The target was the M91 family zinc metallopeptidase from Escherichia albertii.

Target sequence: MQRLDPLGLIVVFTGDKDAQEKLKSAYETVKTSKYGKIMIETLEKSQKTYTITKGDDNDAWYDHENNHNTIYVDPDFHPDVPIDLACNNNGKEKASTAILLAHEIGHAYWNTGNENYILENAENPIRKTLSMCLRTEYYNVK

Starting minibinder sequence: PKIDEAFLAAIDAIDADTPEGLLKIMEIIRKHARKNGIDFDPDSAFAEEDDEDGRRYRRRRNRP

Co-folded model of the target and the binder:
Amino acid sequence: MQRLDPLGLIVVFTGDKDAQEKLKSAYETVKTSKYGKIMIETLEKSQKTYTITKGDDNDAWYDHENNHNTIYVDPDFHPDVPIDLACNNNGKEKASTAILLAHEIGHAYWNTGNENYILENAENPIRKTLSMCLRTEYYNVK
Amino acid sequence: PKIDEAFLAAIDAIDADTPEGLLKIMEIIRKHARKNGIDFDPDSAFAEEDDEDGRRYRRRRNRP
């Protein structure tokens, strides 16, 4: 029987129950990446409480204002993102819930709004360790 | 570059399942953030403000 650390594992899922189940599954997928696991465990051991929830439809973002530390991901949101053509001839893929969550966890982990930094140092490392094609640009592809 | 191969390889070489390994990894990560001008202290993000749009690395993905 695991005992919770008295300092707490402070990542909570809130909101719609179906969304919570999808977000928890995505969270576990991110943890199968060694790099994703390191980021997540760092957040879980922090003194801050991080909330993961569905916000608005078709949206994914991290809100650090006023110590809210809320990660928003709509689990039904799957925008096309550009990927390495050498890896996939289509040059784009639908972003999974797991990879959107990994990106926003990256913002929380690195505490920066620099999207290119998050792409290079959070999203793409997780993509690589999950054997996915690397994303080439931050902007979404229509 | 889309990915920092050297940074990722340095982390991959360390056993993250030990406390000592995790501390080494955390130090590598802190050094990497500093070299890239990323403020690892949450309070410094507010002090910098250089990302006038950026406190919003968030709100916009789809442009309401």

All structures and binding effects reported here were predicted by computation, and none was measured.

## Round 1: position 55

The first mutation put glutamine in place of Arg55, in the binder's third helix. The starting design had no reliable placement on the target, so the arginine had no assignable contacts. The variant was predicted to bind neither more strongly nor more weakly. Its placement was also unresolved, and the starting sequence remained the working design.

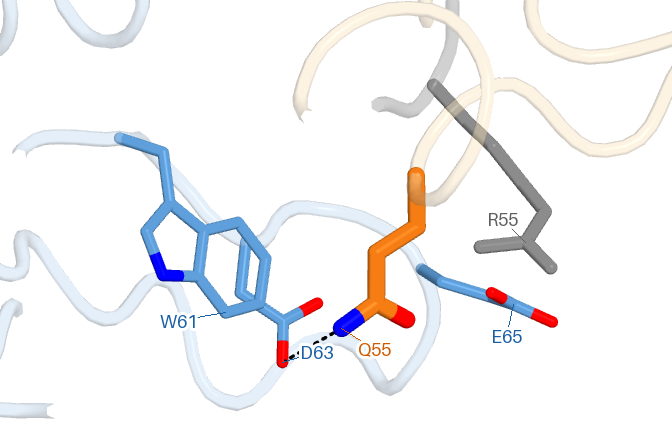
Glutamine (orange) in place of Arg55 (gray), with target Trp61, Asp63 and Glu65 (blue) and the old binder overlaid on the new pose. These views use one predicted model apiece and draw its polar contacts as dashes; a bond that most other predictions lack is treated as absent in the text.

## Round 2: position 1

Alanine was introduced in place of Pro1, at the binder's N-terminus, where contacts were likewise undefined. The mutation left the predicted interaction unchanged and was not kept. The binder still had no settled position on the target.

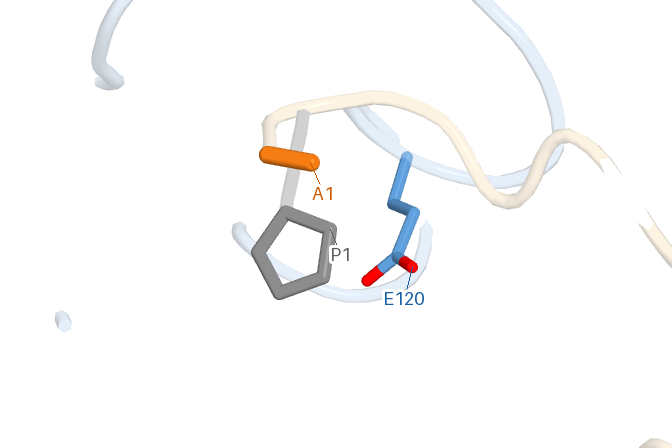
Alanine in place of Pro1, shown with target Glu120.

## Round 3: positions 29 and 61

The binder received serine in place of Ile29, in the second helix, and glutamine in place of Arg61, in the C-terminal loop. Neither original residue had a defined partner. Introducing the pair greatly raised predicted binding, and the variant became the working design.

The binder now adopted a well-defined pose. Ser29 lay against target Trp110. Gln61 contacted target His103 and Tyr138, hydrogen-bonding to both, and formed a main-chain hydrogen bond with target Ala60. Either a smaller, polar residue beside the tryptophan or the new hydrogen bonds could have helped, and this round alone could not separate them.

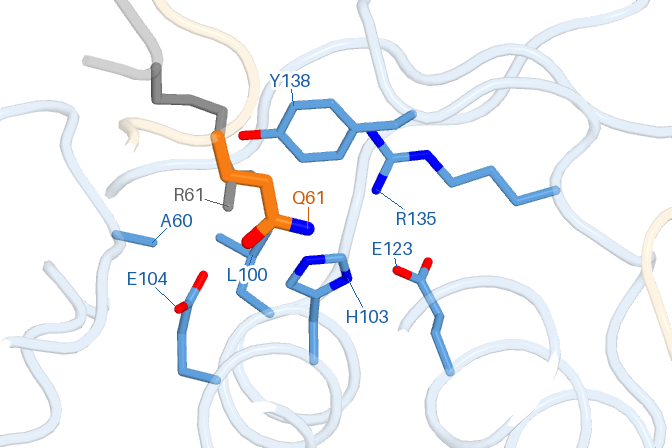
Glutamine in place of Arg61, with target residues including Ala60, His103 and Tyr138.

## Round 4: position 61

Arginine was restored in place of binder Gln61, which had engaged target Ala60, His103 and Tyr138. The variant showed no predicted gain or loss, so glutamine stayed.

The arginine found no stable partner, the pose shifted, and binder Tyr57 left target Tyr62 and Gly113. Because this variant differed from the starting design only by Ser29, the serine appeared sufficient for the earlier gain. The glutamine's hydrogen bonds, however convincing they looked, were dispensable.

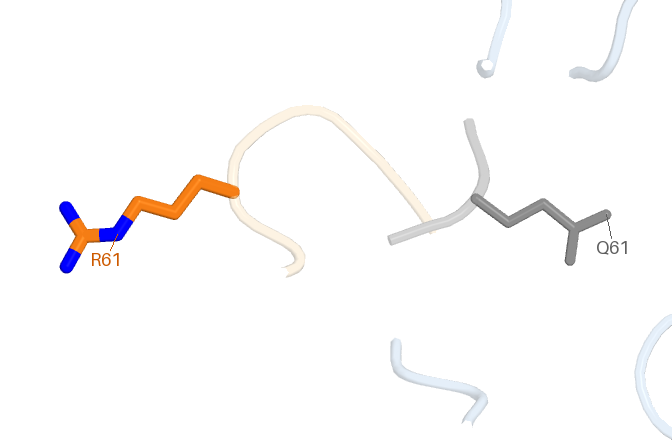
Arginine in place of Gln61, with the old binder overlaid on the new pose and no target residue near enough to draw.

## Round 5: positions 3 and 60

This round combined aspartate in place of Ile3 with asparagine in place of Arg60. Ile3, in the binder's N-terminal loop, had nestled among target Asn124, Pro125, Lys128 and Leu134. Arg60, in the third helix, had formed a salt bridge with target Asp59 and a backbone hydrogen bond with target Tyr138. According to the model, the pair likely diminished binding by a large margin, and it was discarded.

The variant could no longer be placed reliably. Putting a charge into a nonpolar contact and removing a salt bridge were both plausible causes, but neither was tested alone.

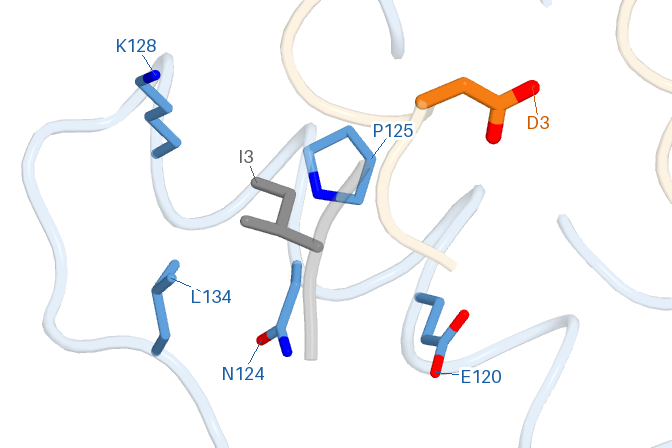
Aspartate in place of Ile3, with the variant overlaid on the earlier pose beside target Glu120, Asn124, Pro125, Lys128 and Leu134.

## Round 6: position 57

Alanine was tried in place of Tyr57, a third-helix binder residue that had rested against target Tyr62, His64, Thr112 and Gly113. Predicted affinity was retained, and the working design stood.

The alanine made no lasting contact, but the binder shifted and its Ser29 gained a hydrogen bond to target Tyr109. Either the lost ring had contributed little or the rearrangement compensated for it.

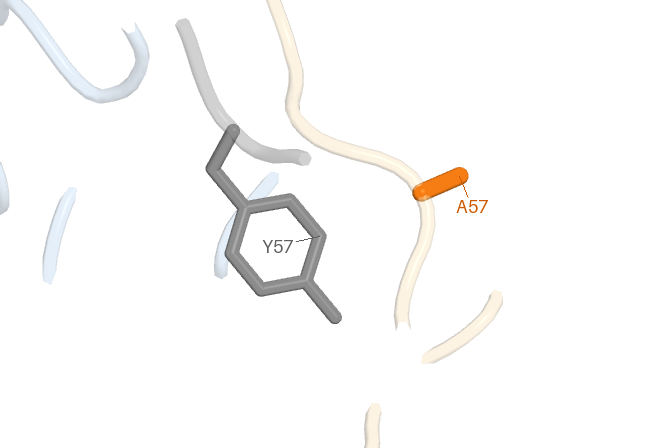
Alanine in place of Tyr57, with the old binder overlaid on the new pose and no target residue within drawing range.

## Round 7: position 48

A variant was built with alanine in place of Glu48, a binder loop residue that had formed a salt bridge with target Lys48 and touched target His64. It was modelled as neither the stronger nor the weaker binder and was not adopted.

Both contacts disappeared, while binder Pro1 met target Asp84 in an altered pose. The salt bridge may have been worth little, as is common when water competes for the charges.

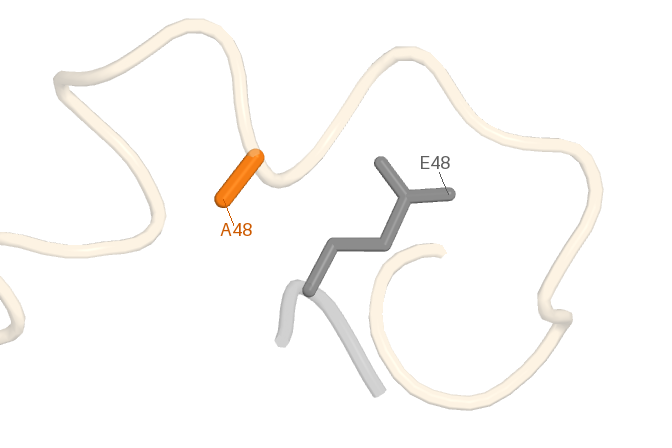
Alanine in place of Glu48, with the old binder superimposed on the new pose and no target residue close enough to show.

## Round 8: positions 11 and 59

The binder received phenylalanine in place of Ile11 and proline in place of Arg59. Ile11, in the first helix, had leaned on target Tyr35, while Arg59, in the third, had only grazed target Trp61, Gly113, Glu115 and Tyr138. With these mutations the predicted interaction was undermined, and neither was kept.

Phe11 reached target Ile38 as well as Tyr35. Pro59 contacted target Tyr62 and His107, with a backbone hydrogen bond to target Tyr138. Elsewhere, binder Met26 met target Thr42, and binder Ser29 hydrogen-bonded to target Tyr109. These added contacts did not explain the loss. Crowding by the ring or helix distortion by proline was possible, but the two could not be distinguished.

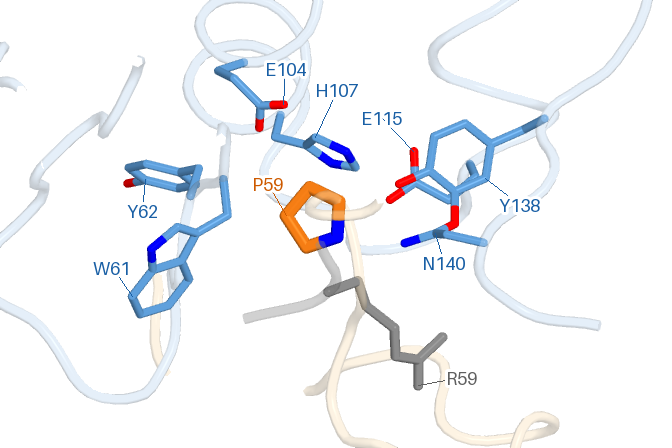
Proline in place of Arg59, with target residues including Tyr62, His107 and Tyr138.

## Round 9: position 36

Histidine was put in place of Asn36, which had sat against target Tyr117 from the binder's second helix. Introducing it raised predicted binding, and it joined the working design.

His36 kept the same partner, and binder Pro1 gained contact with target Asp84. The flat, aromatic imidazole probably offered the tyrosine ring a better packing surface than the small amide had.

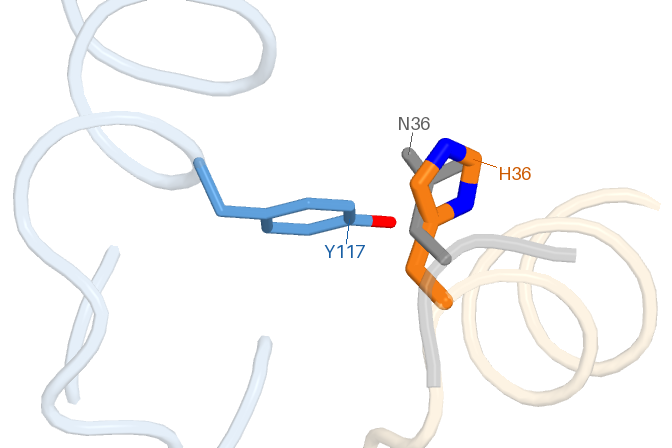
Histidine in place of Asn36, shown with target Tyr117.

## Round 10: position 42

Phenylalanine was tested in place of Pro42, a binder loop residue that had touched target Thr42. The variant brought no computed gain and no loss, so proline stayed.

The ring spread across target Thr42, Leu43, Ser46, Tyr50 and Tyr109, and binder Ser29 also met target Tyr109. The broader contact may have been offset by losing the proline's stiffening of the loop.

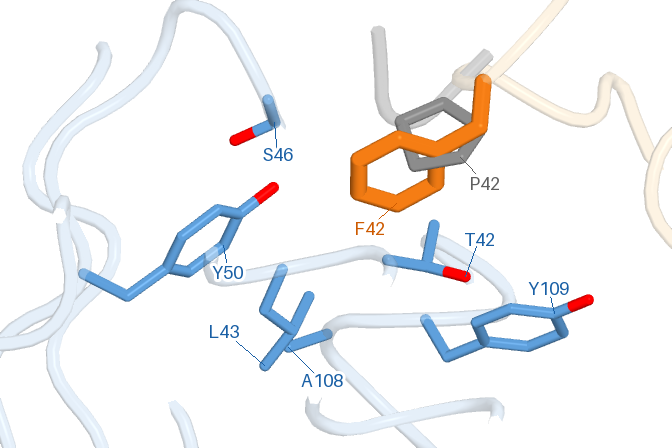
Phenylalanine in place of Pro42, with target residues including Thr42, Leu43, Ser46, Tyr50 and Tyr109.

## Round 11: position 22

Phenylalanine was tested in place of Leu22, a second-helix binder residue that had only brushed target Lys45. The model indicated that this likely enhanced binding, and the mutation was carried forward.

Phe22 lay against target Thr42 and Lys45, suggesting that the larger ring spanned a gap to the nonpolar parts of these side chains. The pose also moved, with binder His32 giving up its packing and hydrogen bond with target Tyr117 for a hydrogen bond to target Asn121, so the benefit may not have been purely local.

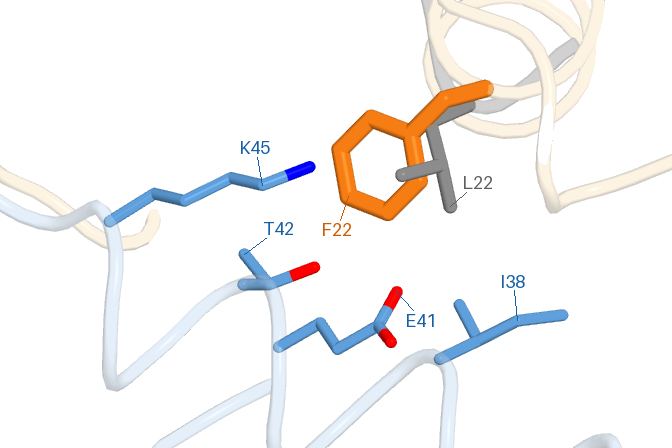
Phenylalanine in place of Leu22, with target Ile38, Glu41, Thr42 and Lys45.

## Round 12: position 11

Valine was introduced in place of binder Ile11, which had contacted target Tyr35 and made a backbone hydrogen bond with target Lys34. Predicted affinity was diminished relative to the working design, and isoleucine stayed.

Valine preserved both interactions. As the pose shifted, binder Ile3 met target Asn124 and binder His32 returned to target Tyr117. The contacts gave no clear explanation, although valine's shorter side chain may have fitted less snugly or supported the first helix less well.

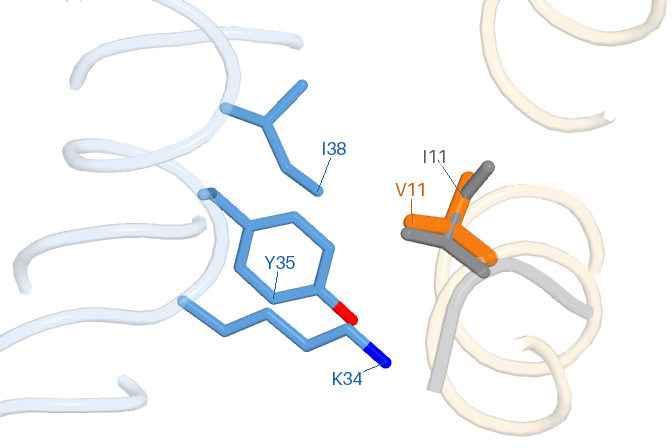
Valine in place of Ile11, with target Lys34, Tyr35 and Ile38.

## Round 13: position 36

A variant was built with valine in place of binder His36, which had rested on target Tyr117. It was predicted to be the weaker binder and was set aside.

Valine still touched the tyrosine, and in a shifted pose binder Ile3 and His32 gained contact with target Asn124 and Tyr117, respectively. Histidine had now outperformed both polar asparagine and nonpolar valine, suggesting that ring shape mattered more here than hydrophobicity.

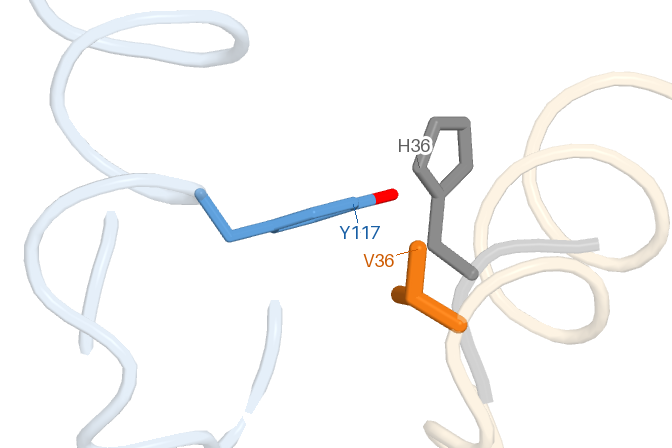
Valine in place of His36, shown with target Tyr117.

## Round 14: position 29

Glutamate was tried in place of binder Ser29, which had adjoined target Trp110. The predicted strength of the interaction was undisturbed, and serine was retained.

Glu29 touched target Tyr109 and Trp110 and hydrogen-bonded to the tyrosine, while a change in pose brought binder His32 against target Tyr117. Since the longer glutamate did about as well, serine's advantage over isoleucine probably lay in polarity or the absence of beta-branching rather than in small size.

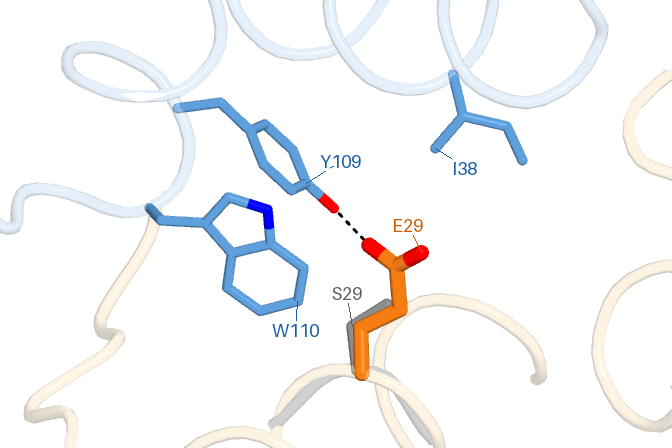
Glutamate in place of Ser29, with target Ile38, Tyr109 and Trp110.

## Round 15: position 43

Asparagine was put in place of Asp43, a binder loop residue with a hydrogen bond to target Ser46 and a backbone hydrogen bond to target Lys48. Introducing it left predicted binding intact, and the working design was unchanged.

The binder shifted and Asn43 held no persistent contact, suggesting that neither the charge nor those bonds were essential.

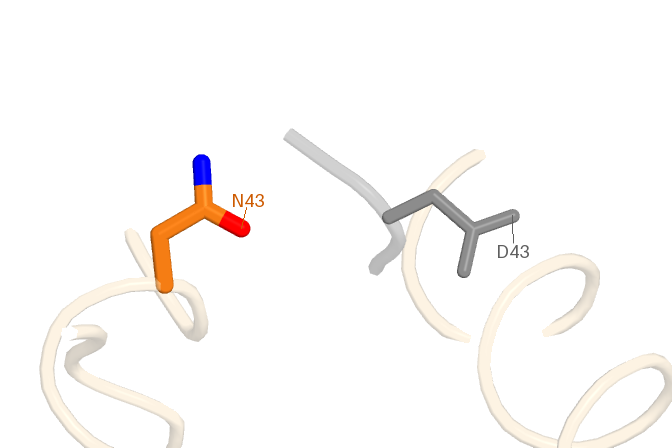
Asparagine in place of Asp43, with the old binder overlaid on the new pose and no target residue near enough to draw.

## Round 16: positions 26 and 44

The binder received leucine in place of Met26 and aspartate in place of Ser44. Met26, in the second helix, had lain against target Tyr109, and Ser44, in a loop, had skimmed target Lys48 and Asn111. The variant gave no predicted gain or loss and was not adopted.

Leu26 kept the tyrosine contact, as might be expected of a similar nonpolar residue, while Asp44 had no stable partner. In the adjusted pose, binder Phe22 reached target Ile38 and Glu41, and binder Lys2 left target Glu120. Both mutations may have been neutral, or their effects may have cancelled.

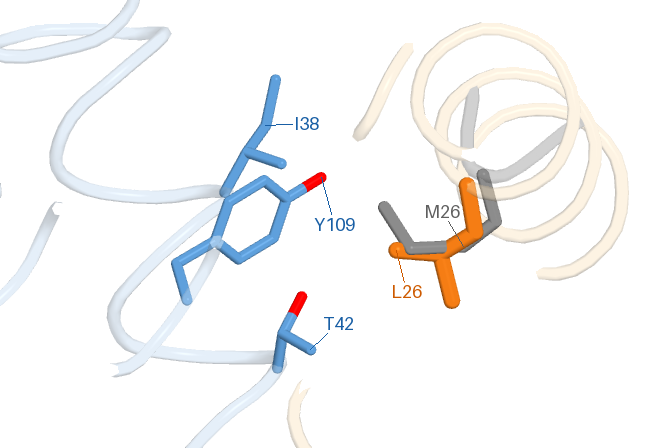
Leucine in place of Met26, with target Ile38, Thr42 and Tyr109.

## Final design and target preferences

The best design emerged in round 11 and was predicted to bind far better than the start, with a well-defined interface. It carried phenylalanine in place of Leu22, serine in place of Ile29, histidine in place of Asn36 and glutamine in place of Arg61.

Final sequence: PKIDEAFLAAIDAIDADTPEGFLKIMEISRKHARKHGIDFDPDSAFAEEDDEDGRRYRRRQNRP

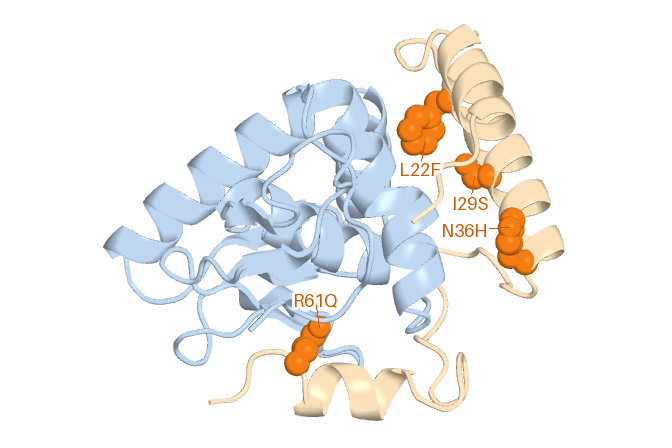
The final complex, with the target in pale blue, the binder in pale orange and the side chains that differ from the start as orange spheres.

The predicted gains traced to the binder's second helix. The predictions favored a large aromatic residue at position 22 against target Thr42 and Lys45, a polar residue such as serine or glutamate at 29 beside target Trp110, and histidine at 36 against target Tyr117. In the first helix, they favored isoleucine at 11 against target Tyr35. Binder Phe7, Ala33 and Phe40 also surrounded target Trp110, but were never varied.

The predictions argued against isoleucine at binder position 29 and valine at 11 or 36. On evidence from paired mutations only, they also favored keeping nonpolar Ile3 and positively charged Arg60, and avoiding phenylalanine at 11 together with proline at 59. Contacts at binder positions 43, 48, 57 and 61 could each be lost without predicted cost, and broader contact at 42 brought no benefit. Overall, the predictions favored side chains suited in shape and polarity to the target's helical surface over simply adding contacts.